# Designing a minibinder against DarP

An isoleucine sits on a helix of the target, a hydrophobic side chain among charged and polar neighbours. It marks the site used here on the dual-action ribosomal maturation protein DarP from Xanthomonadales.

Target sequence: MATTCRNPMSHDETDDVFDGPSRSQLRRDATAIFKLAETLAALTDAQLARIPLEADLLDEVRRTRAIHQPIARKRETQYLAKLLRRLESAEIDAVRTVLDISKQQSHRETAALHQLENLRDRLIAEGDSALDLVIAEHPSADRQHLRNLIRQANLEAKKQKPPRASRELFRILRQLHATPAVPE

Starting binder, 68 residues with two helices joined by a loop: MPSAEERIEEILDEGLEAIIKAIVEFYNATKDSMSDEEIEIIQLIVKIVFDLYRPYRRFRRRAAEEAA

Co-folded model of the target and the binder:
Amino acid sequence: MATTCRNPMSHDETDDVFDGPSRSQLRRDATAIFKLAETLAALTDAQLARIPLEADLLDEVRRTRAIHQPIARKRETQYLAKLLRRLESAEIDAVRTVLDISKQQSHRETAALHQLENLRDRLIAEGDSALDLVIAEHPSADRQHLRNLIRQANLEAKKQKPPRASRELFRILRQLHATPAVPE
Amino acid sequence: MPSAEERIEEILDEGLEAIIKAIVEFYNATKDSMSDEEIEIIQLIVKIVFDLYRPYRRFRRRAAEEAA
């Protein structure tokens, strides 16, 4: 129980030993807030719009983002971290949670794109058997058009031409995935 | 003995903080099994609760600065 470490002594050396979290924990906490400031300064405008911070703090994040010179950016990030240390733990927890949500959404989007790339590659390699699965899942898809793109993609690969049909196939798969199922 | 107003402020402060912490704990415990829609809902709830919390926090901070 950390409360037993509380000490009425006013001397700094004694307070460090007997009062509150350890020196190592305080160092980690300060480092964590600086890393939070760095993370915030690396966000896109869309990501930053979702962060639950006061407007003044959001403006400071934007100022830090605009600095490209490394030494100046580090100094501004340290100032942002100083401001973040004024927040209550619940506010910091909310910010960290929204950041983690954004990270989860990004990872899921990347995984979904990777799955679509794999599906495109299966269509090109397997043809009709993979196409049947796509049509079963997306009845609105144009089977004949997709079949023609698969054939063309195989020809482009065989002749080492630019993969125009392969990219078009991916575009269509991505569009089908983004659209809700036609029947409800 | 704290005034009724100070007591109410303390209860609201603790309540809003407890709600935020509960949402955070729920998200962290369940995020691996959440759908994309459920994650968007959590983000919305966090925004709503924070938007309620932020004006109250500003008021308290100003009052504390004036008293100091």

Every effect comes from comparing predicted interfaces, so structures and outcomes alike are computed rather than measured. Each trial makes swaps in the parent sequence, the best binder so far.

1. What does D36R/R61A do in helix 2? It is predicted to be deleterious and is dropped. Binder Asp36 and Arg61 form salt bridges with target Arg108 and Glu54, respectively, and both disappear. The new arginine may also repel target Arg108.

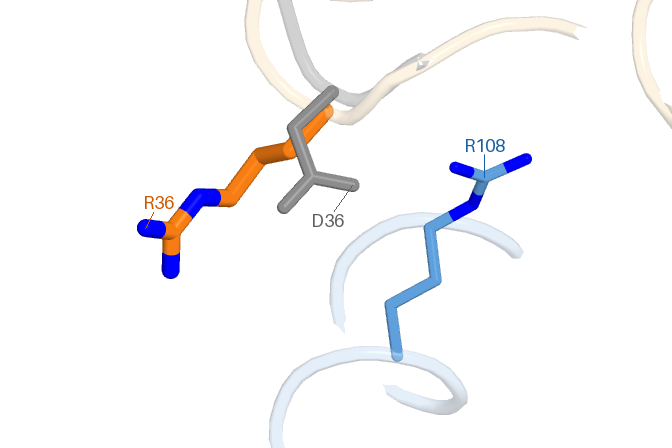
D36R beside target Arg108, with the old side chain gray, the new one orange and the target blue. The close-ups each come from a single predicted structure, whose polar contacts are dashed; the discussion ignores those that don't recur across predictions.

2. How does I39M/R54K fare in the same helix? The pair is predicted to be beneficial and enters the parent sequence. Binder Met39 still lies against target Ile101 and Arg108 but trades Gln105 for Gln104, while binder position 54 loses a hydrogen bond to the backbone of target Leu53. Flexible methionine may fit better, though neither swap is tested alone.

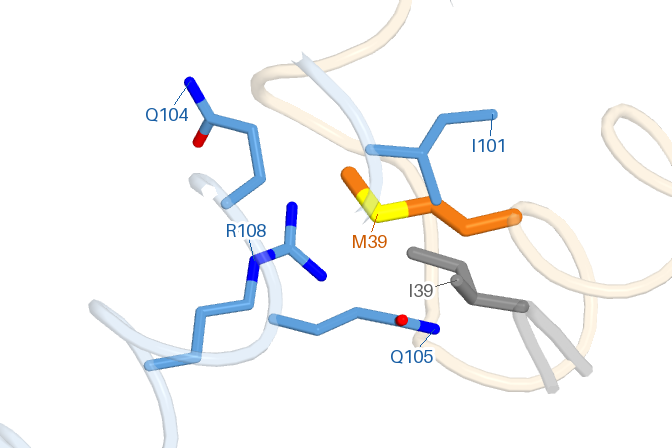
I39M with target Ile101, Gln104, Gln105 and Arg108.

3. What follows from M1E/Y53K/R60Q? The predicted effect is neutral, so the parent sequence stays. Binder position 53 exchanges packing against target Glu91 for a salt bridge with Glu88, while position 60 gives up its bridge to that same glutamate. These changes may cancel, and position 1 makes no lasting contact.

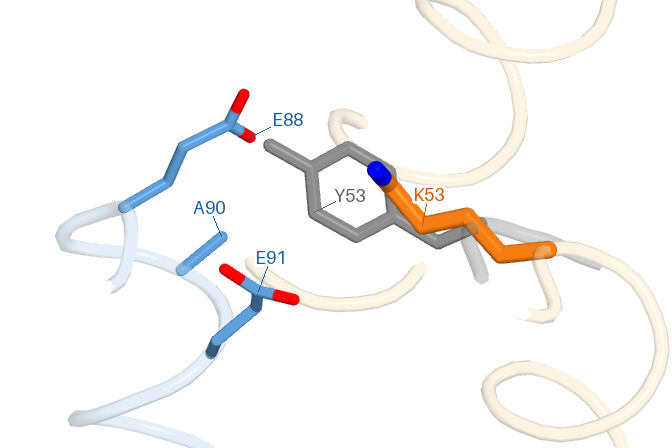
Y53K with target Glu88, Ala90 and Glu91.

4. What about M34D/R57N/R60L, in the loop and helix 2? It is predicted to be strongly deleterious and is discarded. The variant cannot be placed reliably on the target. In the parent sequence, Arg57 pairs with target Glu54 and Glu91, and Arg60 with target Glu88, so lost charge attraction may contribute.

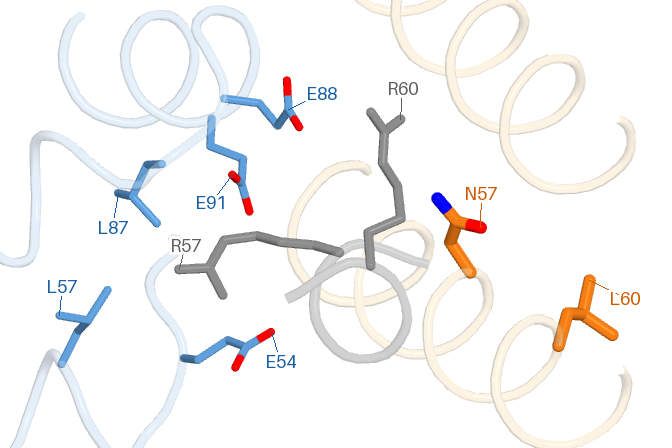
R57N/R60L, overlaid on the earlier pose, with target Glu54, Leu57, Leu87, Glu88 and Glu91.

5. How does the binder respond to E17L/Y27A/M39E? The prediction is strongly deleterious, with no dependable binding position, and nothing is kept. Alanine removes the helix 1 tyrosine that covers target Thr97, Asp100 and Ile101, while binder Glu39 would put a charge beside hydrophobic target Ile101. Either could be costly.

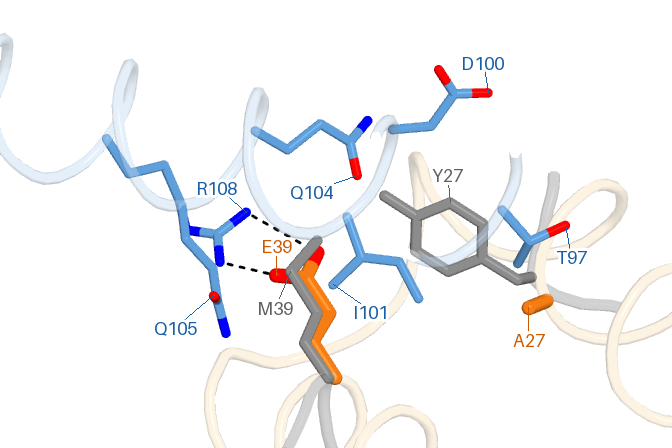
M39E/Y27A with target Thr97, Asp100, Ile101, Gln104, Gln105 and Arg108.

6. What is the effect of M34E/E65R? Predicted to be strongly deleterious, it is set aside, its placement uncertain. Reversing the charge of binder Glu65 would break a salt bridge with target Arg86. Binder Met34 bonds to target Arg108 through its backbone, so that contact does not explain any side-chain preference.

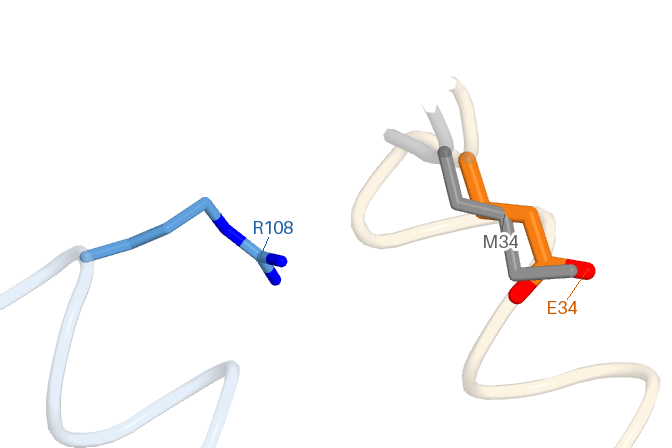
M34E beside target Arg108.

7. What comes of Y27F/E65D? These swaps are predicted to be strongly deleterious and are not kept. Binder Phe27 retains the ring packing but lacks the hydroxyl that bonds to target Asp100, and the shorter Asp65 no longer pairs with target Arg86. Either lost polar contact could be responsible.

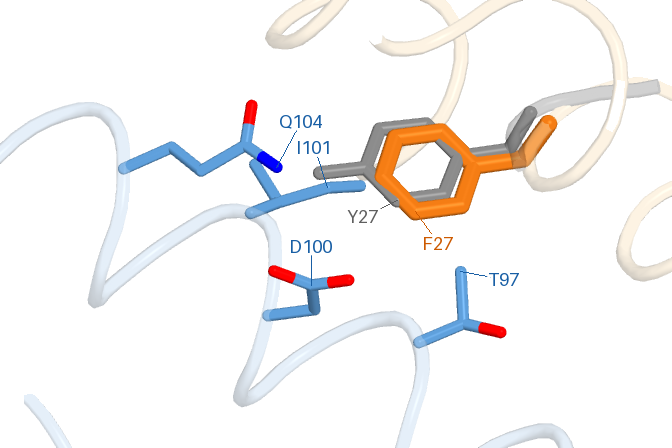
Y27F with target Thr97, Asp100, Ile101 and Gln104.

8. What does Q43V/F50K do along helix 2? It is predicted to be beneficial, and both swaps carry forward. Binder Val43 gives up glutamine's hydrogen bond to target Arg50 and rests on Val98 and Ile101, a patch that plausibly prefers a nonpolar partner. Binder Lys50 keeps the packing against target Pro52 and Leu53, and binder Lys47 gains a hydrogen bond to the backbone of target Ala49.

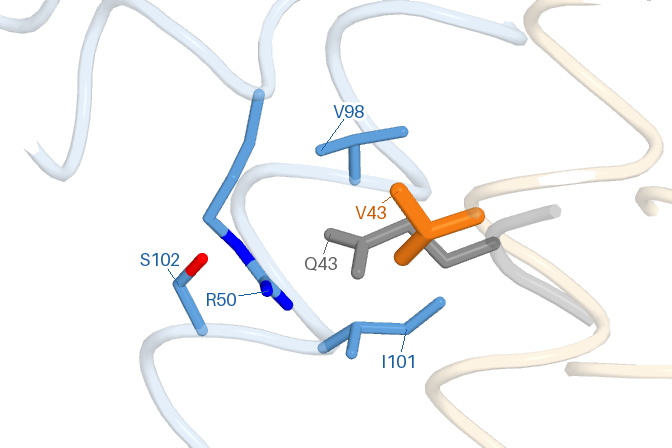
Q43V with target Arg50, Val98, Ile101 and Ser102.

9. Where does Y27S/I42K/K50M lead? The predicted result is strongly deleterious, leaving the parent sequence unchanged. No trustworthy arrangement of the complex emerges. Serine removes the binder's aromatic ring and lysine replaces a hydrophobic side chain, both beside target Ile101, which may disrupt packing there. The effect of K50M cannot be separated.

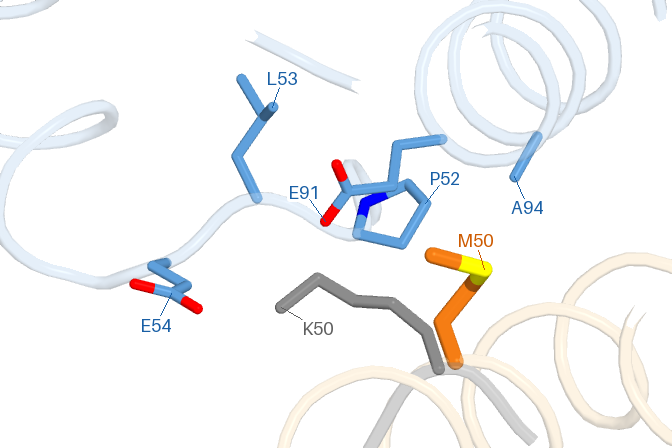
K50M with target Pro52, Leu53, Glu54, Glu91 and Ala94.

10. How does E17L/K54R/R57H compare? The set is predicted to be beneficial and joins the parent sequence. In helix 1, Leu17 packs against target Glu88, removing a likely repulsion between glutamates, and binder Lys50 gains a salt bridge with target Glu91. These gains may outweigh the salt bridges lost at binder positions 54 and 57.

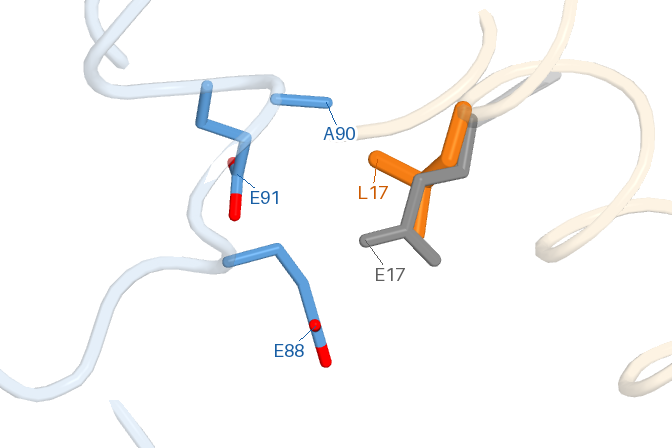
E17L, with the old binder overlaid on the new pose, beside target Glu88, Ala90 and Glu91.

11. What happens with I20L/K21Q/R60K? It is predicted to be neutral and is not adopted. Binder Leu20 preserves helix 1's packing against target Ala90 and adds Glu91, suggesting that a similarly sized hydrophobe serves equally well. Binder positions 21 and 60 have little or no contact either way.

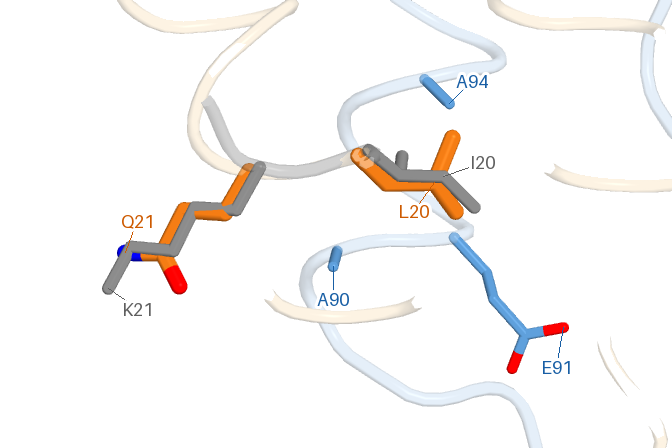
I20L/K21Q with target Ala90, Glu91 and Ala94.

12. What about K21Q/D36N/H57R? The prediction is neutral, and the parent sequence stands. Binder Asn36 replaces the salt bridge to target Arg108 with a hydrogen bond, while binder Arg57 regains bridges to target Glu54 and Glu91. A loss at one end of the interface may offset a gain at the other.

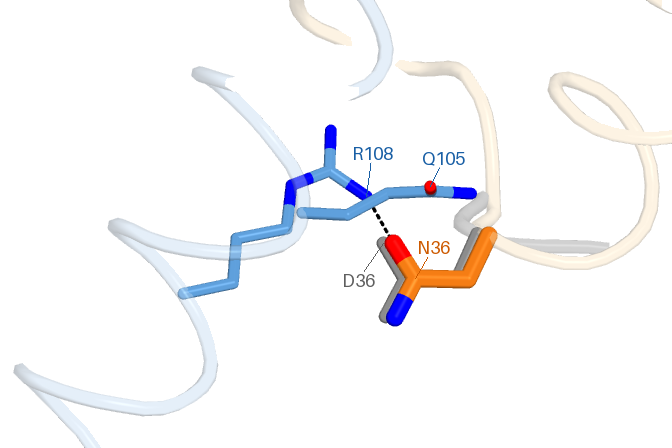
D36N with target Gln105 and Arg108.

13. How does Y27L/E40K/I42V fare? It is predicted to be strongly deleterious and is dropped. Binder Leu27 loses contact with target Asp100, and the smaller Val42 no longer reaches target Ile101. Binder Lys40 forfeits a salt bridge with target Arg50 and a hydrogen bond to Gln105. The binder also shifts, making the cause hard to assign.

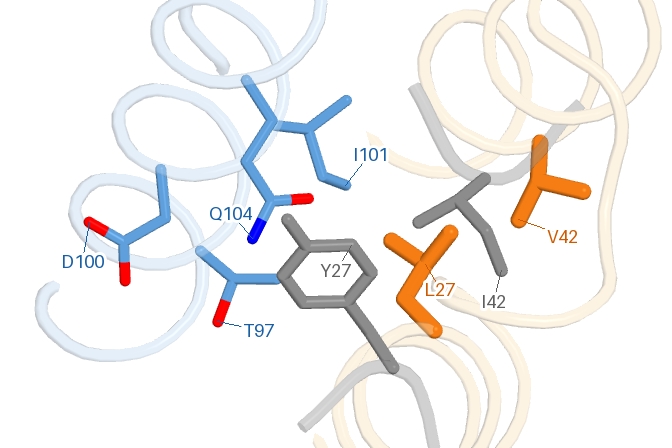
Y27L/I42V with target Thr97, Asp100, Ile101 and Gln104.

14. What does Y53L/R58K do late in helix 2? A neutral effect is predicted, so neither swap is retained. Binder Leu53 leans on target Glu91 as tyrosine does, suggesting that this contact needs no ring. Neither residue at binder position 58 engages the target steadily.

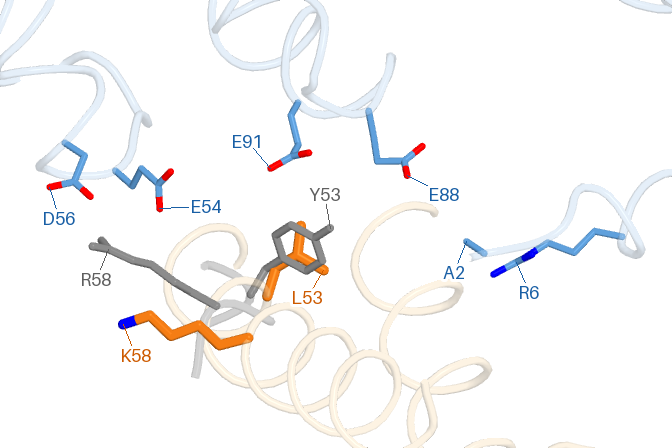
Y53L/R58K with target Ala2, Arg6, Glu54, Asp56, Glu88 and Glu91.

15. What follows from I20V/E40P? The pair is predicted to be deleterious and is left out. Binder Val20 only grazes target Ala90, and binder Pro40 loses the links to target Arg50 and Gln105. Proline may also disturb the start of helix 2, where Asp36 loses its backbone hydrogen bond to target Gln105.

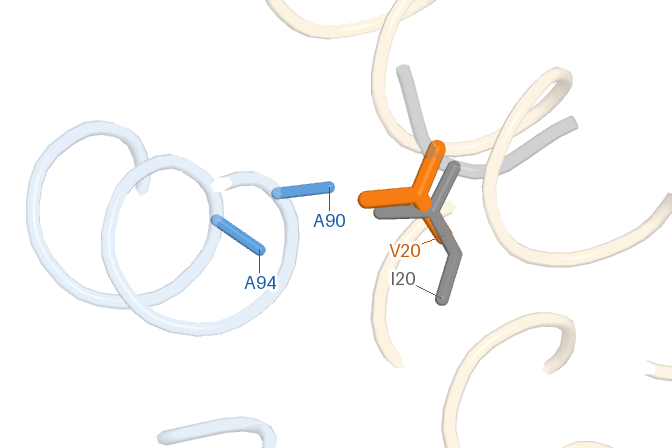
I20V with target Ala90 and Ala94.

16. How does the binder respond to V24A/Y27F/R54Y? The change is predicted to be strongly deleterious and is discarded. Binder Ala24 loses packing against target Asp93, binder Phe27 cannot hydrogen-bond to target Asp100, and the binder moves. Binder Tyr54 makes new contacts around target Pro52, but these apparently do not compensate.

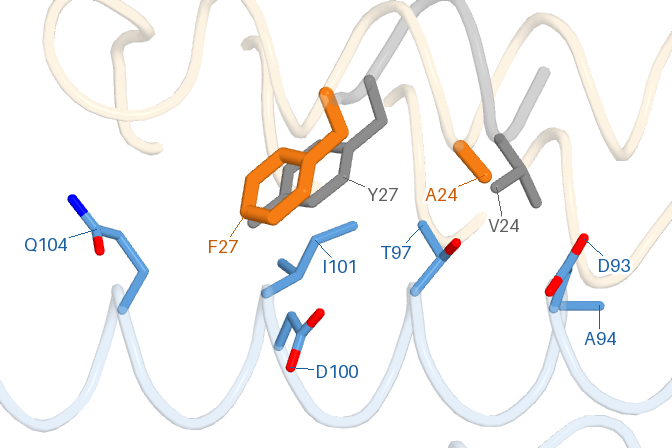
Y27F/V24A with target Asp93, Ala94, Thr97, Asp100, Ile101 and Gln104.

17. What comes of E10N/L17R in helix 1? Its predicted effect is deleterious, so the parent sequence remains. Binder Arg17 gains a salt bridge with target Glu88, binder Lys50 moves its packing from target Glu91 to Leu53, and position 10 stays out of steady contact. These contacts do not readily explain the decline.

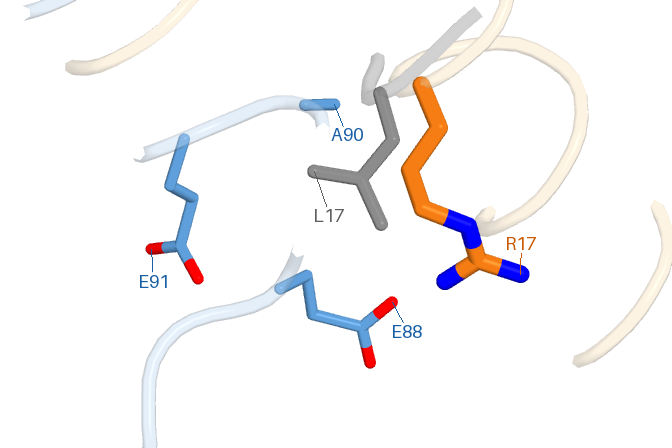
L17R with target Glu88, Ala90 and Glu91.

The best design comes from trial 10 and is predicted to be far better than the start, with a confidently modelled interface. It carries E17L/I39M/Q43V/F50K/R57H, position 54 having returned to arginine.

Final sequence: MPSAEERIEEILDEGLLAIIKAIVEFYNATKDSMSDEEMEIIVLIVKIVKDLYRPYHRFRRRAAEEAA

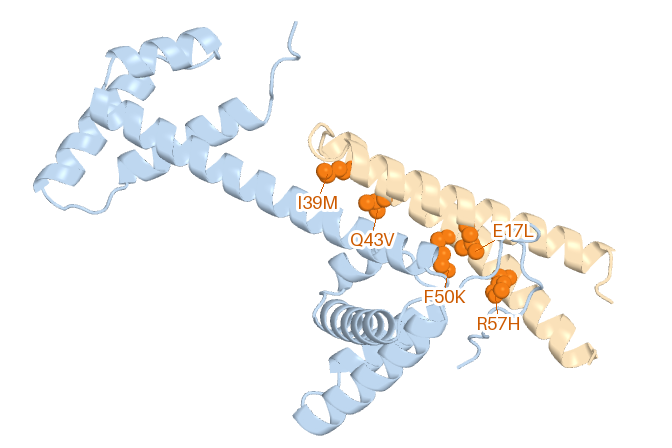
The final complex, with the target pale blue, the binder pale orange and side chains that differ from the start as orange spheres.

The predictions favor a binder that surrounds target Ile101 with Tyr27, Met39, Ile42 and Val43. Tyrosine supplies both a ring and a hydrogen bond to target Asp100, and every trial replacing it fares much worse. Nearby, acidic binder Asp36 and Glu40 complement target Arg108 and Arg50, though asparagine appears tolerable at 36. Toward target Glu88, Ala90 and Asp93, the favored binder residues are Leu17, isoleucine or leucine at 20, and Val24, while binder Lys50 pairs with target Glu91.

The predictions disfavor shrinking or charging the side chains around target Ile101, positive charges at binder positions 36 and 40, proline at 40, and acids at 34. Because swaps always come in groups, each of these preferences is an inference.